Designing a minibinder against a Neptunevirus prolyl 4-hydroxylase domain protein

One loop tyrosine stands out at this site, with four side chains of a single binder helix gathered around it. It belongs to the target, the prolyl 4-hydroxylase alpha subunit Fe(2+) 2OG dioxygenase domain-containing protein from Neptunevirus.

Target sequence: MYYIDKIIHLVMAYFKIENVDEYKTLIDKLIVEENLEDISKEYTTKYGLQYNLYHSERARNELTPITDIIVKKIKETSNQISNADLIAAWTCIGKKGTYHTAHKHNTNNDLVAVLYLECPEASYPDGAIYFIENNEVYRHMPETGDLLVFPATTIHGTYPQGEGLRQTLNMDFRITSR

Starting 72-residue binder: MSEKEKVFNSGDVAGMIEEPAKIFDNPSIPTLKQAKKLLKSEMKRASKKDKPVIELLYDLVKWVLKAEKERQ

Co-folded model of the target and the binder:
Amino acid sequence: MYYIDKIIHLVMAYFKIENVDEYKTLIDKLIVEENLEDISKEYTTKYGLQYNLYHSERARNELTPITDIIVKKIKETSNQISNADLIAAWTCIGKKGTYHTAHKHNTNNDLVAVLYLECPEASYPDGAIYFIENNEVYRHMPETGDLLVFPATTIHGTYPQGEGLRQTLNMDFRITSR
Amino acid sequence: MSEKEKVFNSGDVAGMIEEPAKIFDNPSIPTLKQAKKLLKSEMKRASKKDKPVIELLYDLVKWVLKAEKERQ
Repeated sequence: MYYIDKIIHLVMAYFKIENVDEYKTLIDKLIVEENLEDISKEYTTKYGLQYNLYHSERARNELTPITDIIVKKIKETSNQISNADLIAAWTCIGKKGTYHTAHKHNTNNDLVAVLYLECPEASYPDGAIYFIENNEVYRHMPETGDLLVFPATTIHGTYPQGEGLRQTLNMDFRITSR
Repeated sequence: MSEKEKVFNSGDVAGMIEEPAKIFDNPSIPTLKQAKKLLKSEMKRASKKDKPVIELLYDLVKWVLKAEKERQ
């Protein structure tokens, strides 16, 4: 919290979300029942799995409770935000050795939200997320329930993780300003 | 889903790092060992402005190399 609060005014916001295991259970069920395919090879995920949730109408509808919570948190970051519209959603599942290469999202996306649905017990730098802004580097060791919100233009990636399962719900939002 | 831009796919860290995207996209023990050695040298030469990013790259190569060795 302190570390994030000290740098967050230009880089990211941090929140803690309770009871994320129910969203993990829902997403795992959707992967099976909607016959979702791993798309990690098309993106930055190495040695892990990635599933698109946005292209399934059922998934979008069933994720509305967590989407609404995240939108509420996004609005708390600035009184200048009148609306946040979901434009992408996916889940990443990592195991021993999984990492995500440094990247940013395109400029059509205003904010990125990353919700950690499950994190193993780990010590730095096992699965740490890093951010690069103005030649500065910021690192965070994620824990279950962490919600990180940052600009789509912020460069980020992760260190390889060790043992255990790490899973995220990732969403892009289009922001409408007052 | 929007197109994502990879940051390390240019030769922007010494001549050996002309293929940084290949180092992380297609990791191998020989190329990671070579990158680690070069980046350690570059940290000594790095300007104050560039040093945090070069240190991150060195750190990532070190940990990706460790993960690759453990995968075998």

That tyrosine, target Tyr159, meets Leu56, Asp59, Leu60 and Trp63 on binder helix 4. All structures and binding effects here come from calculation, not experiment. Each design makes substitutions in the parent sequence, meaning the best binder so far.

Design 1. Val7 in binder helix 1 rests on target Ile155, while Ala14 and Gln34 have no stable contacts. What follows from Val7→Leu, Ala14→Leu and Gln34→Lys? Prediction: The design scores about level with the parent sequence, which stays. None of the new residues holds the target, and two more helix 1 contacts disappear, suggesting that this helix contributes little.

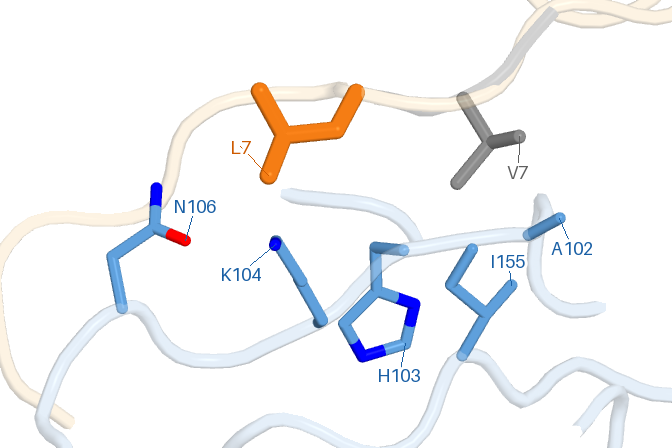
Val7→Leu near target Lys104 and Ile155, with the old side chain gray, the new one orange and target residues blue. Only one of the repeated predictions is pictured each time, with dashes for its possible hydrogen bonds; the text follows the consensus of the predictions, so the two can differ.

Design 2. Asp25 in binder helix 2 grazes target Lys46 and Thr101. How does Asp25→Gln fare with Leu38→Glu and Glu42→Met, both off the interface in helix 3? Prediction: Predicted binding is essentially unchanged, and nothing is kept. Gln25 hydrogen-bonds to target Tyr43, Lys46 and Thr101, but the binder shifts and helix 1 loses packing, so gains and losses may cancel.

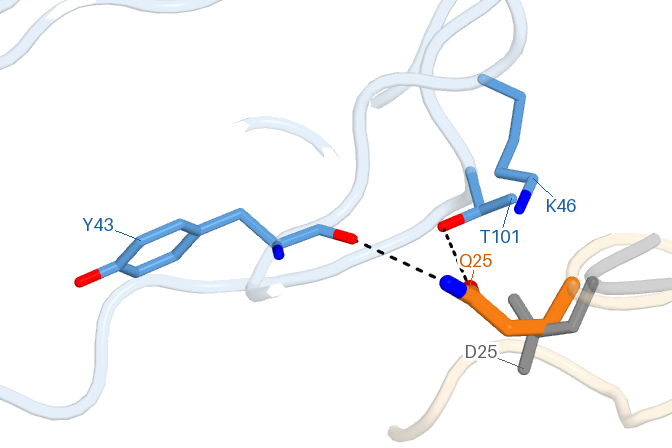
Asp25→Gln beside target Tyr43, Lys46 and Thr101.

Design 3. In binder helix 4, Asp59 hydrogen-bonds to target Tyr159, Ala67 brushes target Gly97 and Pro160, and Arg71 lies against target Tyr47. What do Asp59→Gln, Ala67→Tyr and Arg71→Leu do? Prediction: Predicted binding is far weaker, so the parent sequence stands. The binder cannot be placed reliably. Removing arginine from the tyrosine ring is one possible cause, but no substitution is isolated.

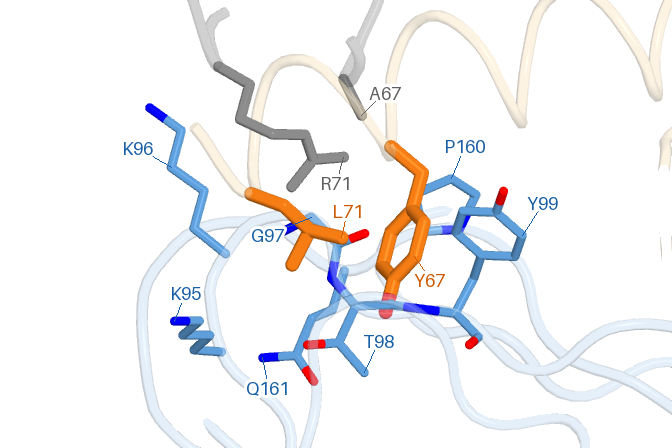
Ala67→Tyr and Arg71→Leu laid onto the earlier pose, near target Gly97, Tyr99 and Pro160.

Design 4. Binder Lys4 sits among target Tyr43, Trp90, His103 and His105, Val7 meets target Ile155, and Pro20 has no lasting contact. What comes of Lys4→Leu, Val7→Leu and Pro20→Ala? Prediction: This is a better predicted binder and becomes the parent sequence. None of the new side chains engages the target. The pose shifts, helix 1 sheds contacts, and binder Ile17 reaches target Ile132. The benefit may be indirect, perhaps because alanine suits helix 2 better than proline, which lacks a backbone hydrogen-bond donor.

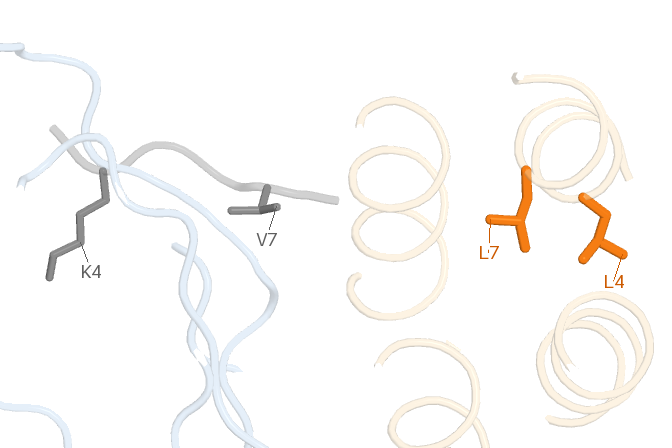
Lys4→Leu and Val7→Leu, with the old binder laid onto the new pose and no target residue near enough to draw.

Design 5. The backbone of binder Phe24 hydrogen-bonds to target Tyr99, loop residue Pro27 leans on target Tyr47, and Glu70 skims target Lys96. What happens with Phe24→Ile, Pro27→Trp and Glu70→Asp? Prediction: The design scores far below the parent sequence and is dropped. Ile24 contacts target Tyr99, but Trp27 and Asp70 find no partner, and binder Asp25 loses its backbone bond to target Lys46. The rigid proline may have shaped this loop while supplying a flat packing surface.

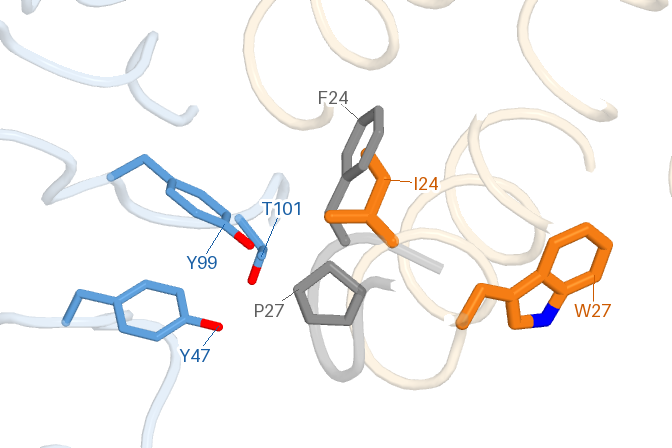
Phe24→Ile and Pro27→Trp with target Tyr47, Tyr99 and Thr101.

Design 6. Binder Asp25 forms a salt bridge with target Lys46, Val53 touches target Asn135, and Leu56 nestles among target Tyr130, Ile132, Val137 and Tyr159. How do Asp25→Gln, Val53→His and Leu56→Phe compare? Prediction: They are predicted to impair binding greatly and are discarded. The binder docks differently, with His53 on target Pro160 and Phe56 reaching target Tyr99. Since Gln25 is tolerated in design 2, the larger helix 4 residues are the likelier cause.

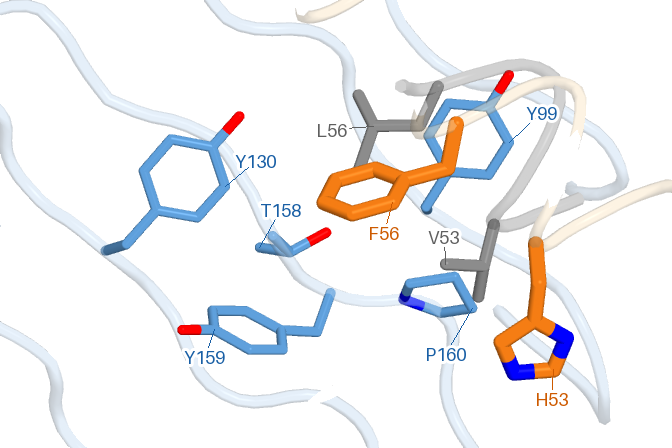
Leu56→Phe and Val53→His near target Tyr99, Tyr130 and Pro160, with the old binder laid onto the new pose.

Design 7. Binder Pro52 lightly touches target Asn135 and Val137, while Leu56 and Leu60 share target Tyr130 and Tyr159. What is the effect of Pro52→Phe, Leu56→Tyr and Leu60→Tyr? Prediction: Predicted binding is weaker, and the parent sequence remains. Tyr56 hydrogen-bonds to target Tyr130, and Tyr60 to the target backbone at His100 and Thr158. Phe52 covers target Asn135, which loses three other partners. The new bonds may not repay the cost of fitting larger rings and removing water from their hydroxyls.

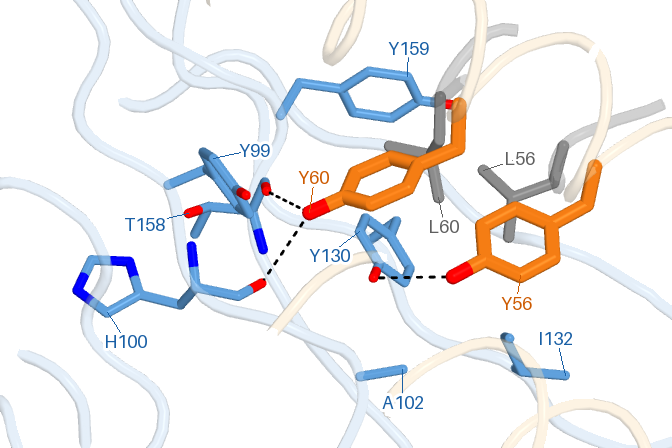
Leu56→Tyr and Leu60→Tyr among target His100, Tyr130, Thr158 and Tyr159.

Design 8. Binder Glu55 has no regular partner, Leu56 occupies the hydrophobic patch around target Ile132, and Arg71 meets target Tyr47. Where do Glu55→Gln, Leu56→Met and Arg71→Gln lead? Prediction: The result is a much poorer predicted binder and is set aside. No dependable pose is available to explain why, although replacing Arg71 is a feature shared with design 3.

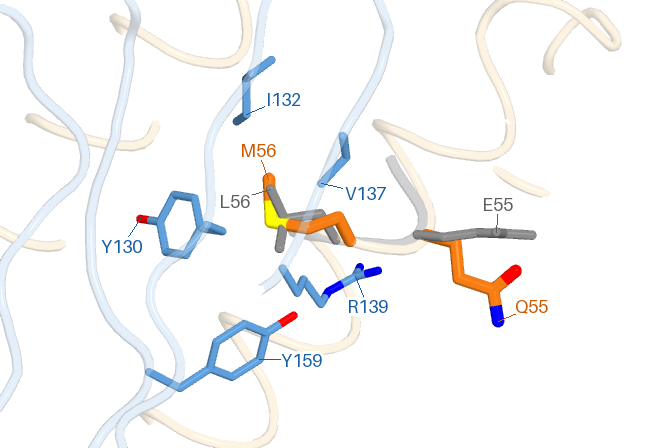
Leu56→Met and Glu55→Gln near target Tyr130, Ile132, Val137 and Arg139.

Design 9. Binder Ala21 just reaches target Thr101 and Ala102, Asp25 pairs with target Lys46, and Trp63 covers target Pro125, Tyr159 and Pro160. What about Ala21→Ser, Asp25→Gln and Trp63→Arg? Prediction: Predicted binding hardly moves, and the parent sequence is retained. Ser21 bonds to the backbone of target Ala102, Gln25 repeats its design 2 bonds, and Arg63 keeps the tryptophan's partners while adding a salt bridge to target Asp126. These polar contacts may simply replace bonds to water.

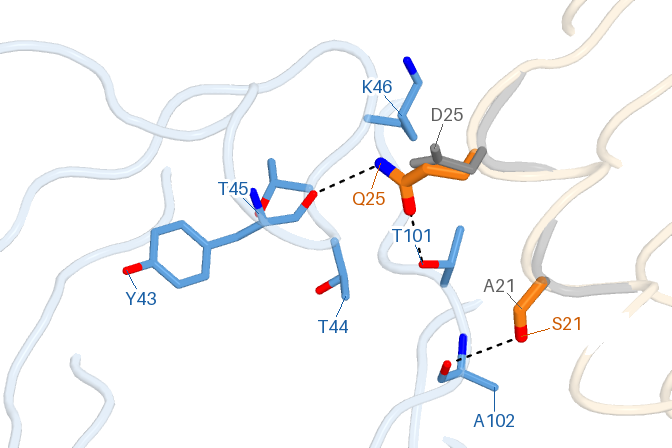
Asp25→Gln and Ala21→Ser beside target Tyr43, Lys46, Thr101 and Ala102.

Design 10. Binder Pro52 borders target Asn135, Asp59 hydrogen-bonds to target Tyr124 and Tyr159, and Glu70 grazes target Lys96. How do Pro52→Trp, Asp59→Ser and Glu70→Gln score? Prediction: They roughly tie with the parent sequence and are not adopted. Ser59 still bonds to target Tyr159. Trp52 spreads over target Ile132 and Asn135 through Val137, but binder Lys49, Asp50 and Val53 release that asparagine, possibly an even trade.

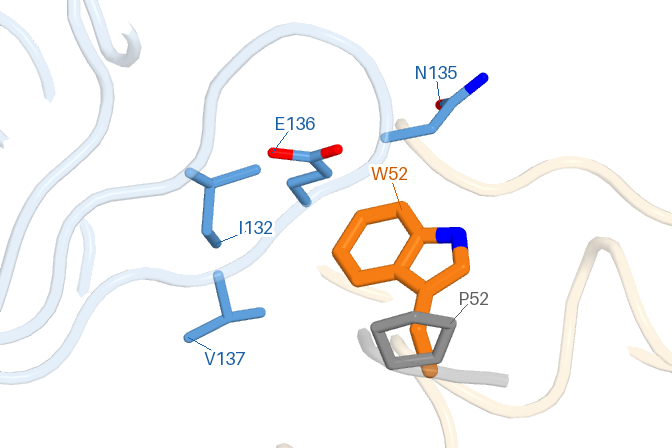
Pro52→Trp with target Ile132, Asn135, Glu136 and Val137.

Design 11. Binder Val53, Ala67 and Arg71 rest on target Asn135, Pro160 and Tyr47, respectively. What results from Val53→Asp, Ala67→Val and Arg71→Glu? Prediction: The design is far inferior by the score and goes no further. Its placement is too uncertain to read contacts. Carboxylates are costly to bury, so putting them at two packing positions plausibly hurts.

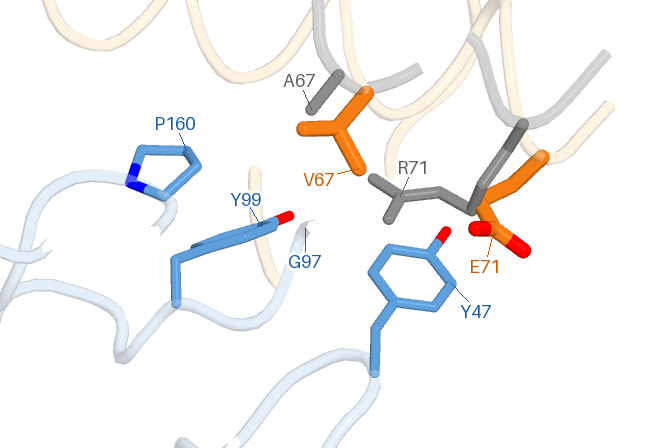
Ala67→Val and Arg71→Glu near target Tyr47, Gly97, Tyr99 and Pro160.

Design 12. Binder Asp50 hydrogen-bonds to target Asn135, Pro52 brushes the same residue, and Arg71 contacts target Tyr47. What do Asp50→His, Pro52→Trp and Arg71→Trp bring? Prediction: This design scores below the parent sequence, which is kept. Trp52 packs as in design 10, His50 has no stable partner, and Trp71 turns toward target Lys96 and Gly97. Because design 10 tolerates similar losses at target Asn135, the change at binder position 71 is the stronger suspect.

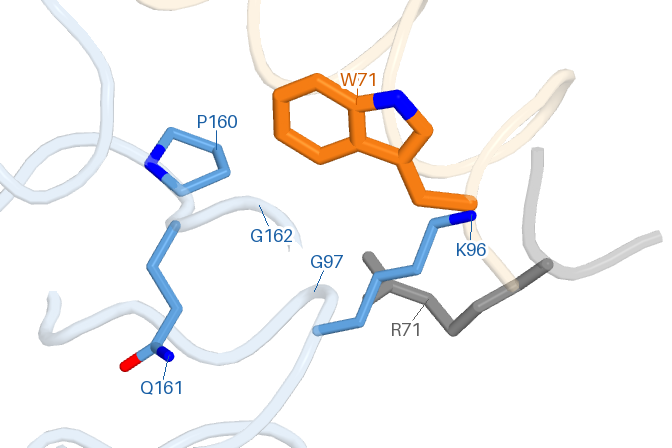
Arg71→Trp near target Lys96, Gly97 and Pro160, with the old binder laid onto the new pose.

Design 13. Binder Phe24 bonds through its backbone to target Tyr99, Asp59 bonds to target Tyr124 and Tyr159, and Leu60 lies against target Tyr130 and Tyr159. What follows Phe24→Gly, Asp59→Leu and Leu60→Gln? Prediction: Predicted binding is about the same, leaving the parent sequence in place. Gly24 preserves the backbone bond, Leu59 still touches target Tyr159, and Gln60 meets both of the leucine's partners. The phenyl ring and the aspartate's hydrogen bonds appear dispensable.

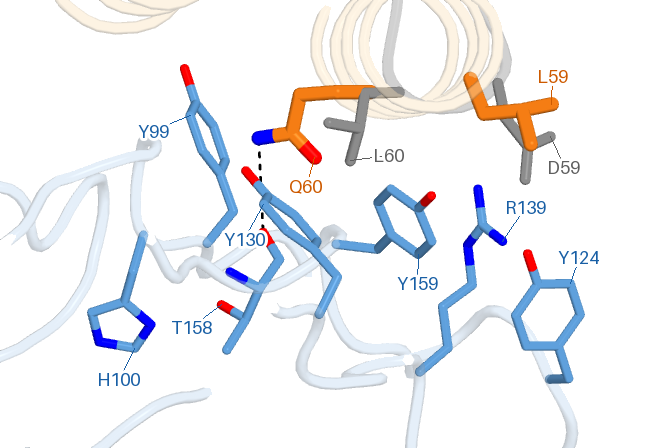
Leu60→Gln and Asp59→Leu among target Tyr124, Tyr130 and Tyr159.

Design 14. Binder Asp25 pairs with target Lys46, Leu38 lies off the interface, and Asp50 bonds to target Asn135. How do Asp25→Gln, Leu38→Glu and Asp50→Asn fare? Prediction: Predicted binding is stronger, making this the parent sequence. Gln25 hydrogen-bonds to the backbone of target Tyr43 and both bonds to and packs against target Lys46 and Thr101. Asn50 keeps its bond to target Asn135, which binder Val13 also reaches. Glutamine's longer reach may help, but designs 2 and 9 carry it without gain, so Asn50 or the combination may matter.

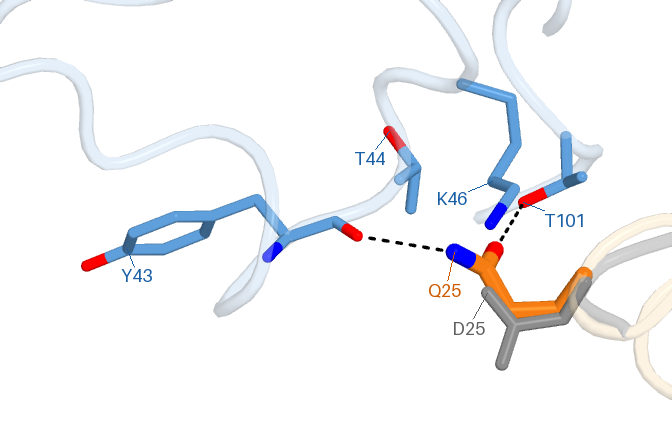
Asp25→Gln with target Tyr43, Thr44, Lys46 and Thr101.

Design 15. Binder Phe24 bonds to target Tyr99, Lys49 leans on target Asn135, and Leu56 fills the patch around target Ile132. What happens with Phe24→Met, Lys49→Trp and Leu56→Trp? Prediction: It is a comparable predicted binder and is not carried forward. Met24 and Trp49 make backbone bonds to the same partners. Trp56 keeps target Tyr130, Ile132 and Val137 but misses target Tyr159, suggesting that the patch accepts bulk without rewarding it.

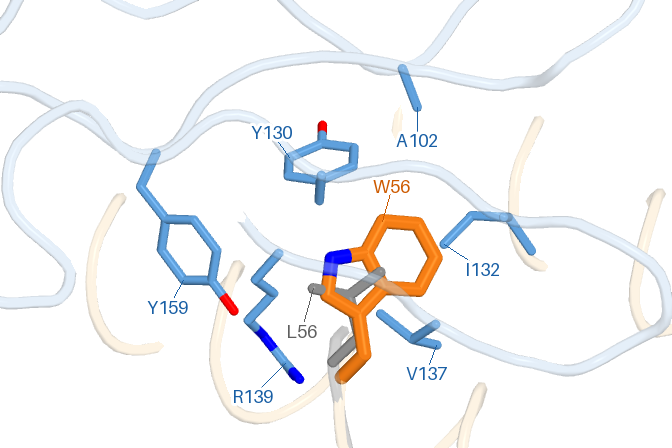
Leu56→Trp beside target Tyr130, Ile132, Val137 and Tyr159.

Design 16. Binder Ile17 touches target Ile132 and Ile155, Lys49 meets target Asn135, and Ala67 sits on target Pro160. What comes of Ile17→Val, Lys49→Glu and Ala67→Tyr? Prediction: The score barely changes, so the parent sequence holds. Tyr67 adds packing against target Lys96 and Gly97 and a bond to the backbone of target Gln161. Val17 loses target Ile155 and Glu49 only grazes its partner, perhaps offsetting that. Tyr67 alone seems unlikely to explain design 3.

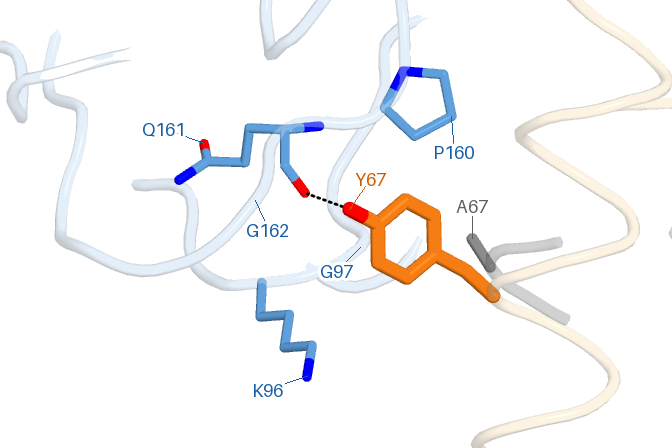
Ala67→Tyr among target Lys96, Gly97, Pro160 and Gln161.

Design 17. Binder Gln25 links target Tyr43, Lys46 and Thr101, while Glu68 and Arg71 share target Tyr47. What is the effect of Gln25→Trp, Glu68→Gln and Arg71→His? Prediction: The set is predicted to impair binding and is dropped. Gln68 and His71 both retain target Tyr47, while Trp25 lies along target Glu42, Tyr43, Thr44 and Lys46 without hydrogen bonds. Losing those bonds may be responsible, though histidine may also replace arginine imperfectly.

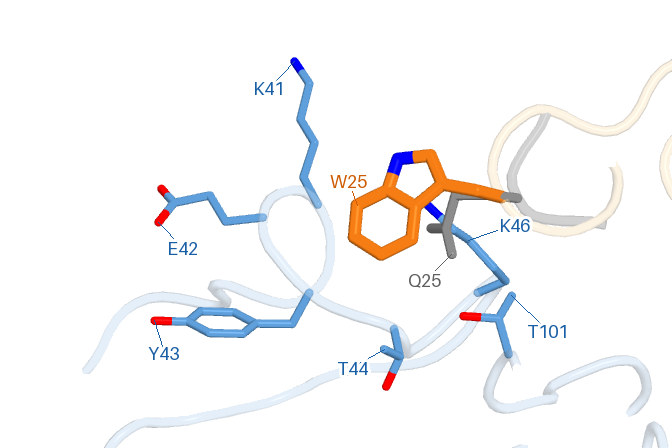
Gln25→Trp near target Glu42, Tyr43, Thr44 and Lys46.

Design 18. Binder Pro52 skims target Asn135 and Val137, Val53 rests on that asparagine, and Glu68 hydrogen-bonds to target Tyr47. Where do Pro52→Asn, Val53→Phe and Glu68→Ile lead? Prediction: Predicted binding is much weaker, and the substitutions are rejected. Asn52 stays peripheral, Phe53 moves onto target Ile132, Ile68 cannot make the hydrogen bond, and binder Val13 and Gln25 lose packing. Crowding by Phe53 and the missing bond are both plausible causes.

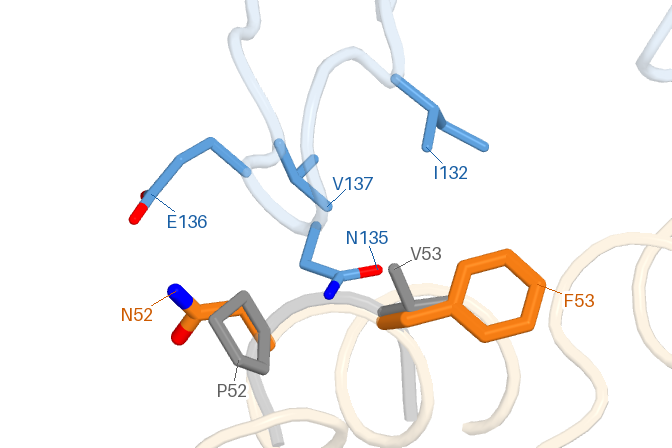
Val53→Phe and Pro52→Asn with target Ile132, Asn135, Glu136 and Val137.

The best predicted binder overall is design 14, which inherits Lys4→Leu, Val7→Leu and Pro20→Ala and adds Asp25→Gln, Leu38→Glu and Asp50→Asn. It scores above the start, and its interface is modelled with confidence.

Final sequence: MSELEKLFNSGDVAGMIEEAAKIFQNPSIPTLKQAKKELKSEMKRASKKNKPVIELLYDLVKWVLKAEKERQ

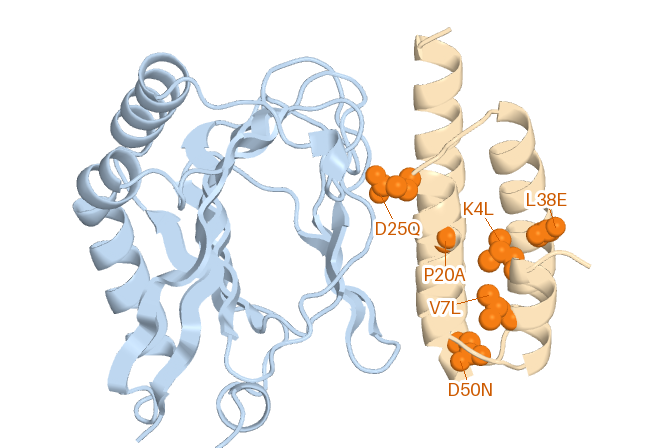
The final complex, with the target pale blue, the binder pale orange and side chains that differ from the start as orange spheres.

The predictions favor a binder that lays a hydrophobic face of helix 4 (Leu56, Leu60, Trp63, Val64 and Ala67) across target Tyr130, Ile132, Tyr159 and Pro160. On one side, they favor compact Val53 and polar Asn50 at target Asn135. On the other, they favor rigid Pro27, hydrogen-bonding Glu68 and long, cationic Arg71 around target Tyr47. Helix 2 supplies hydrophobic Ile17 and the amide of Gln25, while helix 1 contacts appear unnecessary.

Because the substitutions come in groups, these preferences are inferences. Binder positions 24, 49, 59, 63 and 67 each accept a quite different side chain in at least one design without predicted loss. Every design that replaces binder Val53 or Arg71 scores lower, as do the fewer that replace Pro27 or Glu68. The predictions favor leaving those four alone, and avoiding large aromatic rings that add contact at the expense of existing hydrogen bonds.